Nanobody design against an Asp23/Gls24 family protein

The target is an Asp23/Gls24 family envelope stress response protein from Murdochiella, possibly a single domain of it.

Target sequence: MKEFEGGRCLVSNRVIDQMLALRAAEVDGVLAVAGFDAESGTLRRGYERYIVTETENGELATELSIMVNKDRIIVQVVRDVQEAVCQEVEAVLGLACRRVNVHVL

Starting nanobody, numbered sequentially along the chain: QVQLQESGGGLVQPGGSLRLSCAASGSISSIFAMGWYRQTPGNQRELVATIIRGRRTKYADSLKGRFTISRENAENTVYLQMNSLKPEDTAIYYCKYMLFTGSKLLEGYWGQGTQVTVSS

Folding the sequences together gives this model.
Amino acid sequence: MKEFEGGRCLVSNRVIDQMLALRAAEVDGVLAVAGFDAESGTLRRGYERYIVTETENGELATELSIMVNKDRIIVQVVRDVQEAVCQEVEAVLGLACRRVNVHVL
Amino acid sequence: QVQLQESGGGLVQPGGSLRLSCAASGSISSIFAMGWYRQTPGNQRELVATIIRGRRTKYADSLKGRFTISRENAENTVYLQMNSLKPEDTAIYYCKYMLFTGSKLLEGYWGQGTQVTVSS
């Protein structure tokens, strides 16, 4: 188990992943977040294939996969997700955002 | 190939002022945010101020009114004007740019830091 300040950080990974997935799902134009059940607000079994989060030296990097509403400009929705997730990392987790990688399915 | 260069740090007496600058060079893609963080020994880095999408500013609550973030309109340079400096402002100040790279990635880049020391 690792602590965020350069120690071990393992216990909170699922909670972090759920929080980031929820924030991504709230972005206008996002139809779905892979591995996340928006109705229940919880992660699905096997979510680790789609949501990968790492913490190191007070920084957080994350990778998410989303489906975008076909009525929307994909690049703009992706950037909105990246912005929202990055701000969530800093505002709620108190970690510096190192990287947000967003795949579109 | 993004390189960030901080300048303007140094030693100043309480109540004094400093202006930090951070110039970005290299292959500068679309900028999401430009900002300043600071770090004291034994503590994690804390946000000082950021400009988001070139216009929206955010400050740490305790620093609002004393510090002002700004940018050059035509340049990839961000500034931090620090007024009414107090000993507790002593820290290493880092600039950070967040850039959109390609269609999938938002990524942060840090400068090497500049020391600010507020002491009699």

All structures and binding effects described here are computed, and none is measured.

1. Assessed together, F32Y in CDR1 and K104H and L106R in CDR3 are predicted to underperform the starting design. Neither version settles into a reliable pose, so no contacts explain the difference. The starting design remains the baseline.

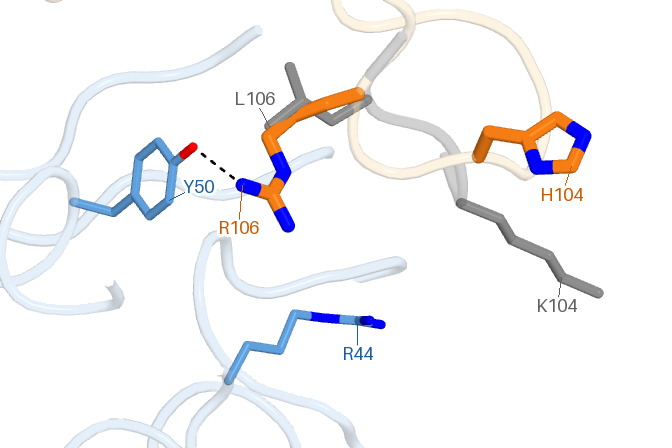
L106R and K104H near target R44 and Y50, with the old binder overlaid on the new pose, old side chains in gray, new ones in orange and target residues in blue. These views use one predicted model apiece and draw its polar contacts as dashes; the discussion ignores those that don't recur across predictions.

2. If K104F goes into CDR3 alone, the baseline is expected to be far outperformed. A well-defined pose appears, with the phenylalanine against target I74, V75, V78 and V104, and its backbone hydrogen-bonded to target Q82 and the backbone of V102. This hydrophobic patch plausibly suits an aromatic ring better than a charged lysine. K104F is carried forward.

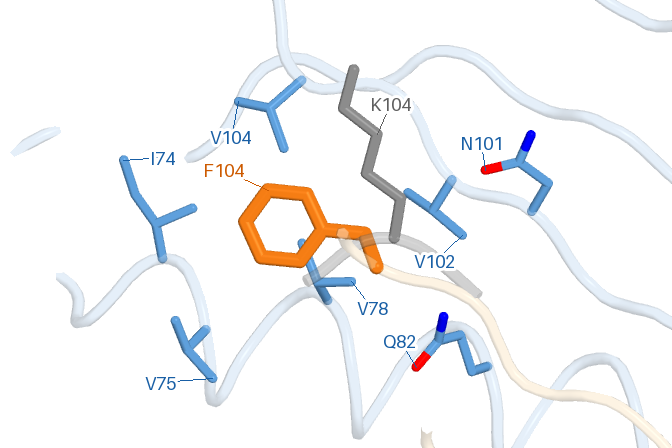
K104F with target I74, V75, V78, Q82, V102 and V104.

3. The short version for L105P in CDR3: likely much worse binding. The leucine rests on R99 and N101 in a target strand, whereas the variant has no dependable pose. Proline restricts the backbone and lacks an amide hydrogen, which may keep the loop from lying along that strand. The baseline stands.

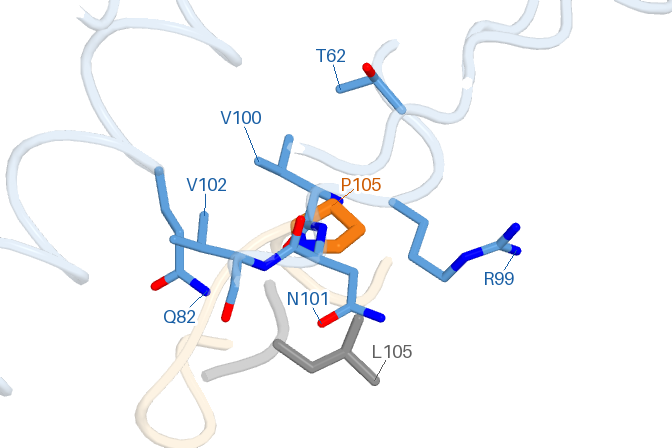
L105P overlaid on the earlier pose, beside target R99, V100 and N101.

4. Assessed next, K96M at the base of CDR3 falls far below the baseline in predicted binding. The lysine forms a salt bridge with target E90 and a hydrogen bond to the backbone of target C97. Methionine has similar reach but can replace neither interaction, which probably explains why the pose becomes uncertain. K96 stays.

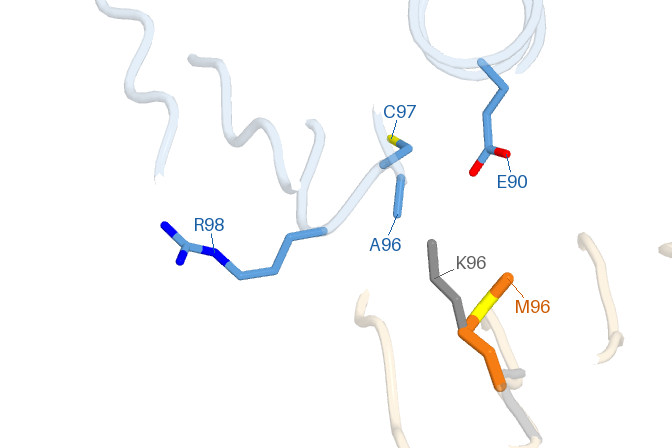
K96M overlaid on the earlier pose, near target E90 and C97.

5. If S103G and E107D go into CDR3, the baseline is predicted to be much the better binder. Binder S103 has no consistent target contact, while E107 lies against target R99. The variant cannot be placed reliably. A looser loop or a shorter acid could be responsible, and both mutations are dropped.

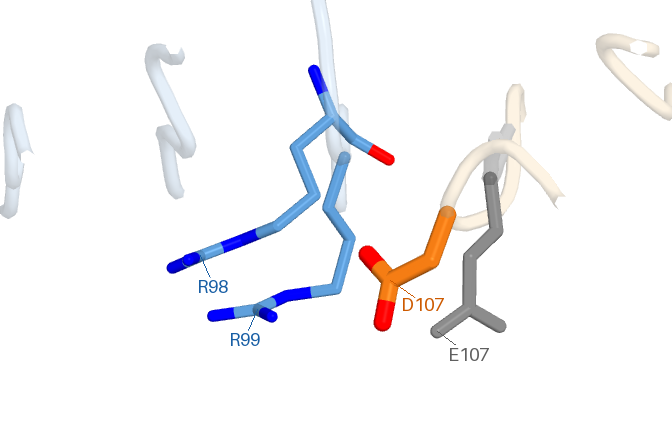
E107D overlaid on the earlier pose, beside target R98 and R99.

6. The short version for L105I: likely better binding. Isoleucine touches the same target residues as leucine, R99 and N101, while binder Y37, Q44 and I52 lose contact with target A96, N57 and Q87, respectively. The contacts do not explain the gain, though a beta-branched residue may favor an extended backbone beside the target strand. L105I joins the baseline.

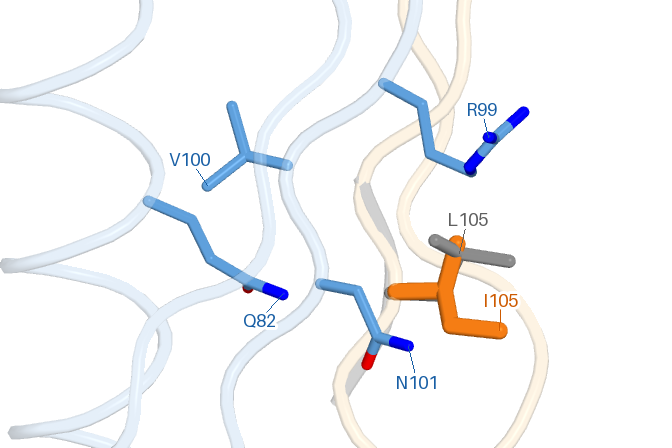
L105I with target R99, V100 and N101.

7. Assessed as a pair, S30R in CDR1 and R56F in CDR2 are predicted to underperform the baseline badly. The original residues only graze target R79 and Q87, respectively, yet the variant has no clear pose. Repulsion between the new arginine and target R79 is possible, but neither mutation is isolated. Neither is kept.

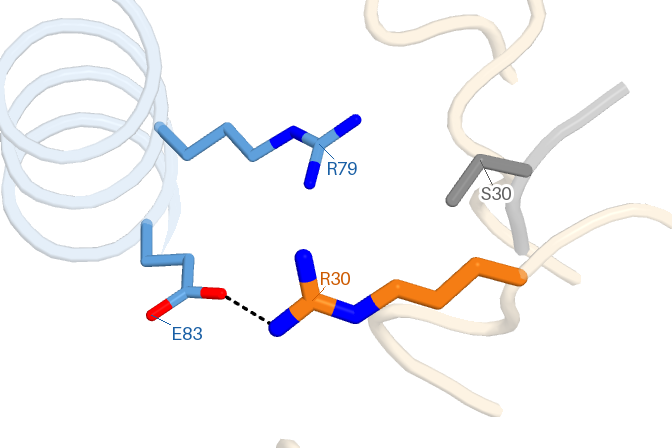
S30R near target R79 and E83.

8. If F104G goes ahead, the baseline is expected to be outperformed. Glycine gives up the ring's hydrophobic packing and the backbone bond to target V102, but keeps the bond to target Q82. Meanwhile, binder Y37 and I52 regain target A96 and Q87, and binder M98 meets target C86. The ring is evidently dispensable, and a flexible glycine may let the rest of the binder seat better. F104G is adopted.

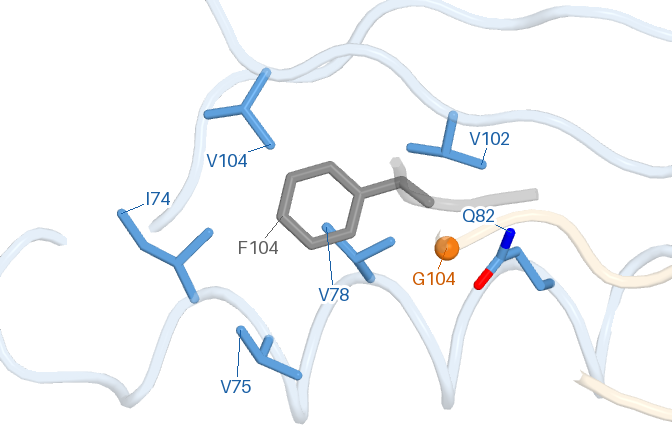
F104G with target I74, V75, V78, Q82, V102 and V104.

9. The short version for S30E, F100V and I105D: likely much worse binding. The glutamate gains a salt bridge with target R79, but the smaller valine keeps only R79 and loses Q82, and the aspartate keeps N101 and loses R99. Binder F32 shifts from target C86 and Q87 toward R79 and Q82, and binder K96 loses its bridge to target E90. The new charge pair apparently cannot offset these losses, and the baseline holds.

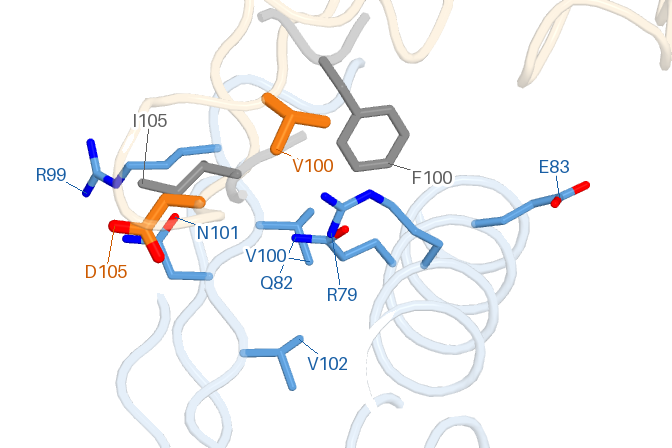
I105D and F100V with target R79, Q82, R99 and N101.

10. Assessed together in CDR3, K96R, F100V and L106G fall far short of the baseline in the prediction, and no reliable pose remains. In the baseline, L106 presses on target Q82 and C86 and pairs its backbone with target V100. Glycine removes that side chain, valine shrinks the cover over target R79 and Q82, and arginine alters the partner of target E90. Any of these could matter, and all are discarded.

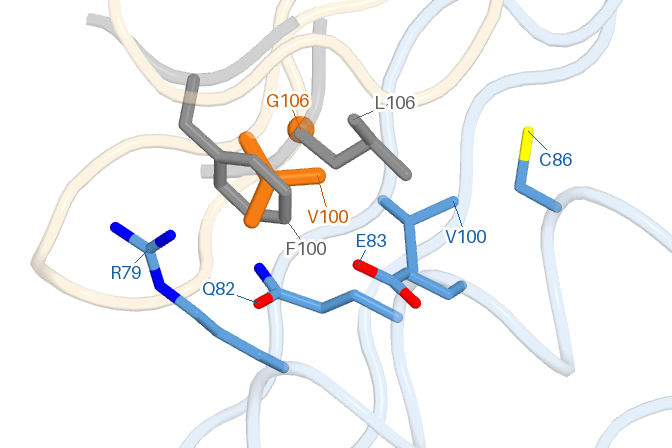
L106G and F100V overlaid on the earlier pose, with target R79, Q82, C86 and V100.

11. If I105D goes in alone, the baseline is predicted to remain the better binder. Aspartate again keeps target N101 but loses R99, although binder F100 picks up target E83. Despite its positive charge, R99 seems to serve here as a surface for nonpolar packing. The drop is smaller than in trial 9, suggesting that the other mutations there add a cost. I105 stays.

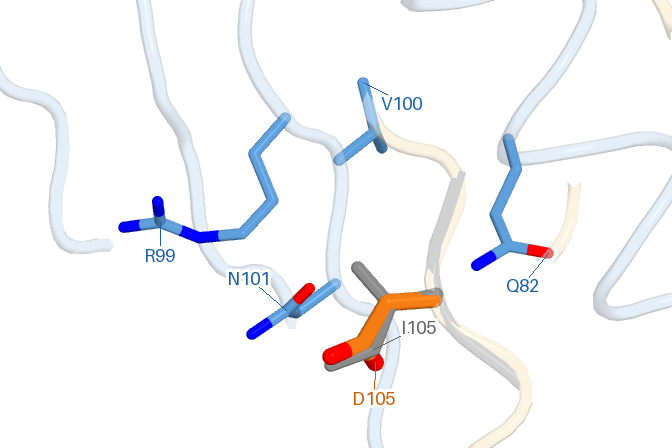
I105D beside target R99 and N101.

12. The short version for G104S: likely worse binding. Serine keeps the bond to target Q82, adds one to N101 and restores backbone pairing with V102, and binder F100 again reaches target E83. However, binder I52 and M98 lose target Q87 and C86. Local hydrogen bonds may come at the expense of the wider fit, so glycine is retained.

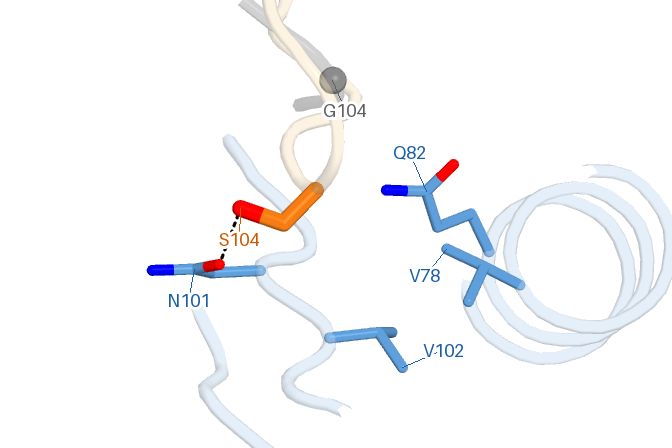
G104S with target Q82, N101 and V102.

13. Assessed as a set, R56Y, K96Y and I105L are predicted to underperform the baseline by a wide margin. The pose becomes uncertain, along with binder R56's hydrogen bond to target Q87 and binder K96's links to target E90 and C97. Leucine at 105 supports a pose in trial 2, so losing the lysine is a likelier cause, though unproven here. The baseline is unchanged.

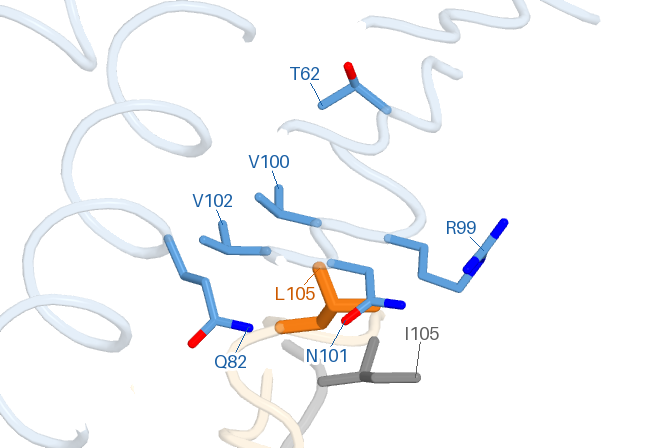
I105L overlaid on the earlier pose, beside target R99 and N101.

14. If I52T goes into CDR2, the baseline is expected to be roughly matched. Isoleucine leans on target Q87, while the smaller threonine makes no lasting contact, suggesting that this packing contributes little. The baseline keeps I52.

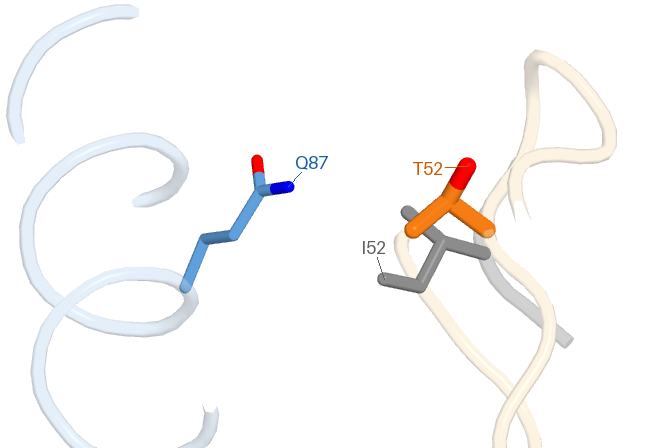
I52T near target Q87.

15. The short version for R56H and L106Q: likely much worse binding. No dependable pose survives. Histidine may not reach target Q87 as arginine does, and glutamine puts a polar amide where leucine packs against target Q82 and C86. The cause is not isolated, and both mutations are set aside.

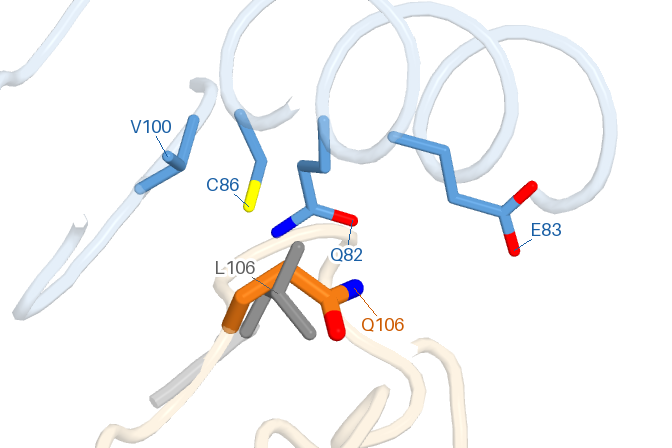
L106Q overlaid on the earlier pose, with target Q82, C86 and V100.

16. Assessed together, R56I and K58R in CDR2 and E107M in CDR3 are predicted to outperform the baseline. Isoleucine gives up the hydrogen bond to target Q87, so that bond appears dispensable. The arginine brushes target A91 as the lysine does, methionine takes over the packing on target R99, and binder F100 gains target E83. Methionine may suit the aliphatic stem of R99, but no single mutation can be credited. All are carried forward.

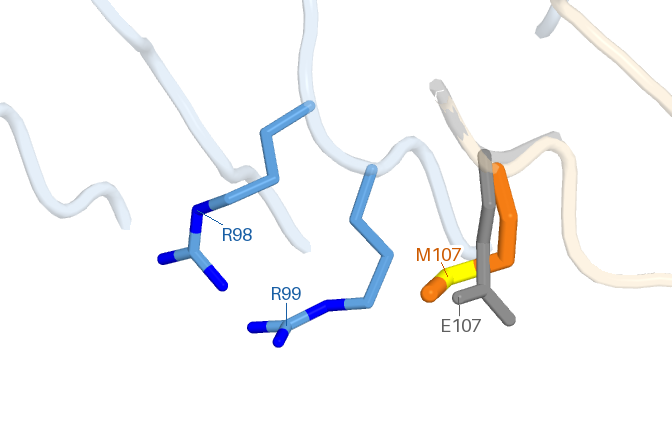
E107M beside target R98 and R99.

17. If I52T and F100Y go ahead, the baseline is expected to be outperformed. Threonine only skims target Q87. Tyrosine keeps the ring on target R79, loses Q82 and trades packing on E83 for a hydrogen bond. Binder L106 gains target E83, while binder Y37 loses a hydrogen bond to target E90. Since I52T alone is about neutral on an earlier baseline, the tyrosine is the likelier contributor. Both are kept.

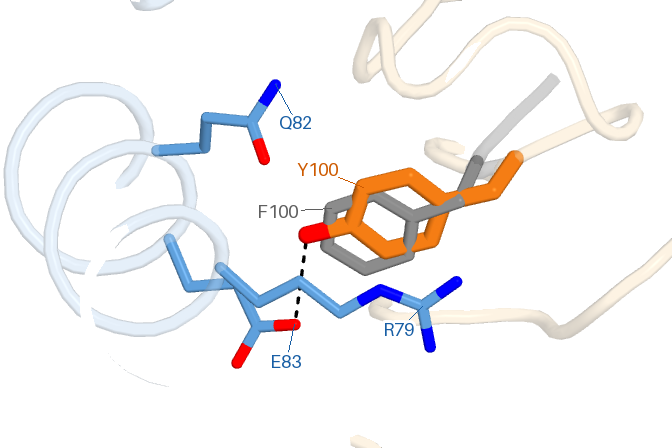
F100Y with target R79, Q82 and E83.

The best design overall comes from trial 17 and carries I52T, R56I, K58R, F100Y, K104G, L105I and E107M. It has a confidently modelled interface and is predicted to bind far better than the start.

Final sequence: QVQLQESGGGLVQPGGSLRLSCAASGSISSIFAMGWYRQTPGNQRELVATITRGRITRYADSLKGRFTISRENAENTVYLQMNSLKPEDTAIYYCKYMLYTGSGILMGYWGQGTQVTVSS

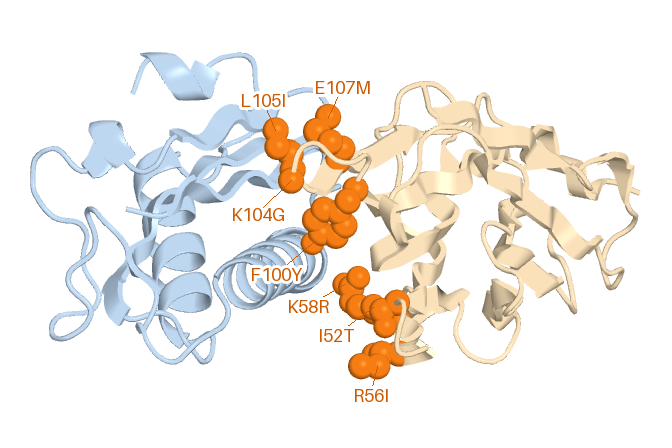
The final complex, with the target in pale blue, the binder in pale orange and side chains that differ from the start as orange spheres.

The predictions favor a binder that runs CDR3 along the target's strand while covering the helical face from R79 to A91. Along the strand, binder L106 and G108 pair their backbones with target V100 and R98. Beside them, nonpolar side chains suit target R99 and N101: isoleucine at binder 105 touches both, and methionine at 107 lies on R99. Glycine is the best residue tried at binder 104, where the backbone bonds to target Q82.

On the helix, the models favor lysine at binder 96 for target E90 and the C97 backbone, and an aromatic ring at binder 100 for target R79, with tyrosine also bonding to E83. Binder F32, M98 and L106 form a hydrophobic cover around target C86. Binder R53 bridges to target E83, R58 bonds to the backbone of target E90, and framework Y37 and W110 rest on target A96, with W110 also bonding to E59. Several of these positions are never varied, so their support is structural only.

The predictions argue against removing the charge at binder 96, putting proline or aspartate at 105, and placing lysine or serine at 104. Shrinking binder 100 or replacing L106 also fares poorly, though only in combination with other mutations. Binder 52 and 56 appear more forgiving, and a new salt bridge or hydrogen bond is not favored when it comes with losses across the central interface.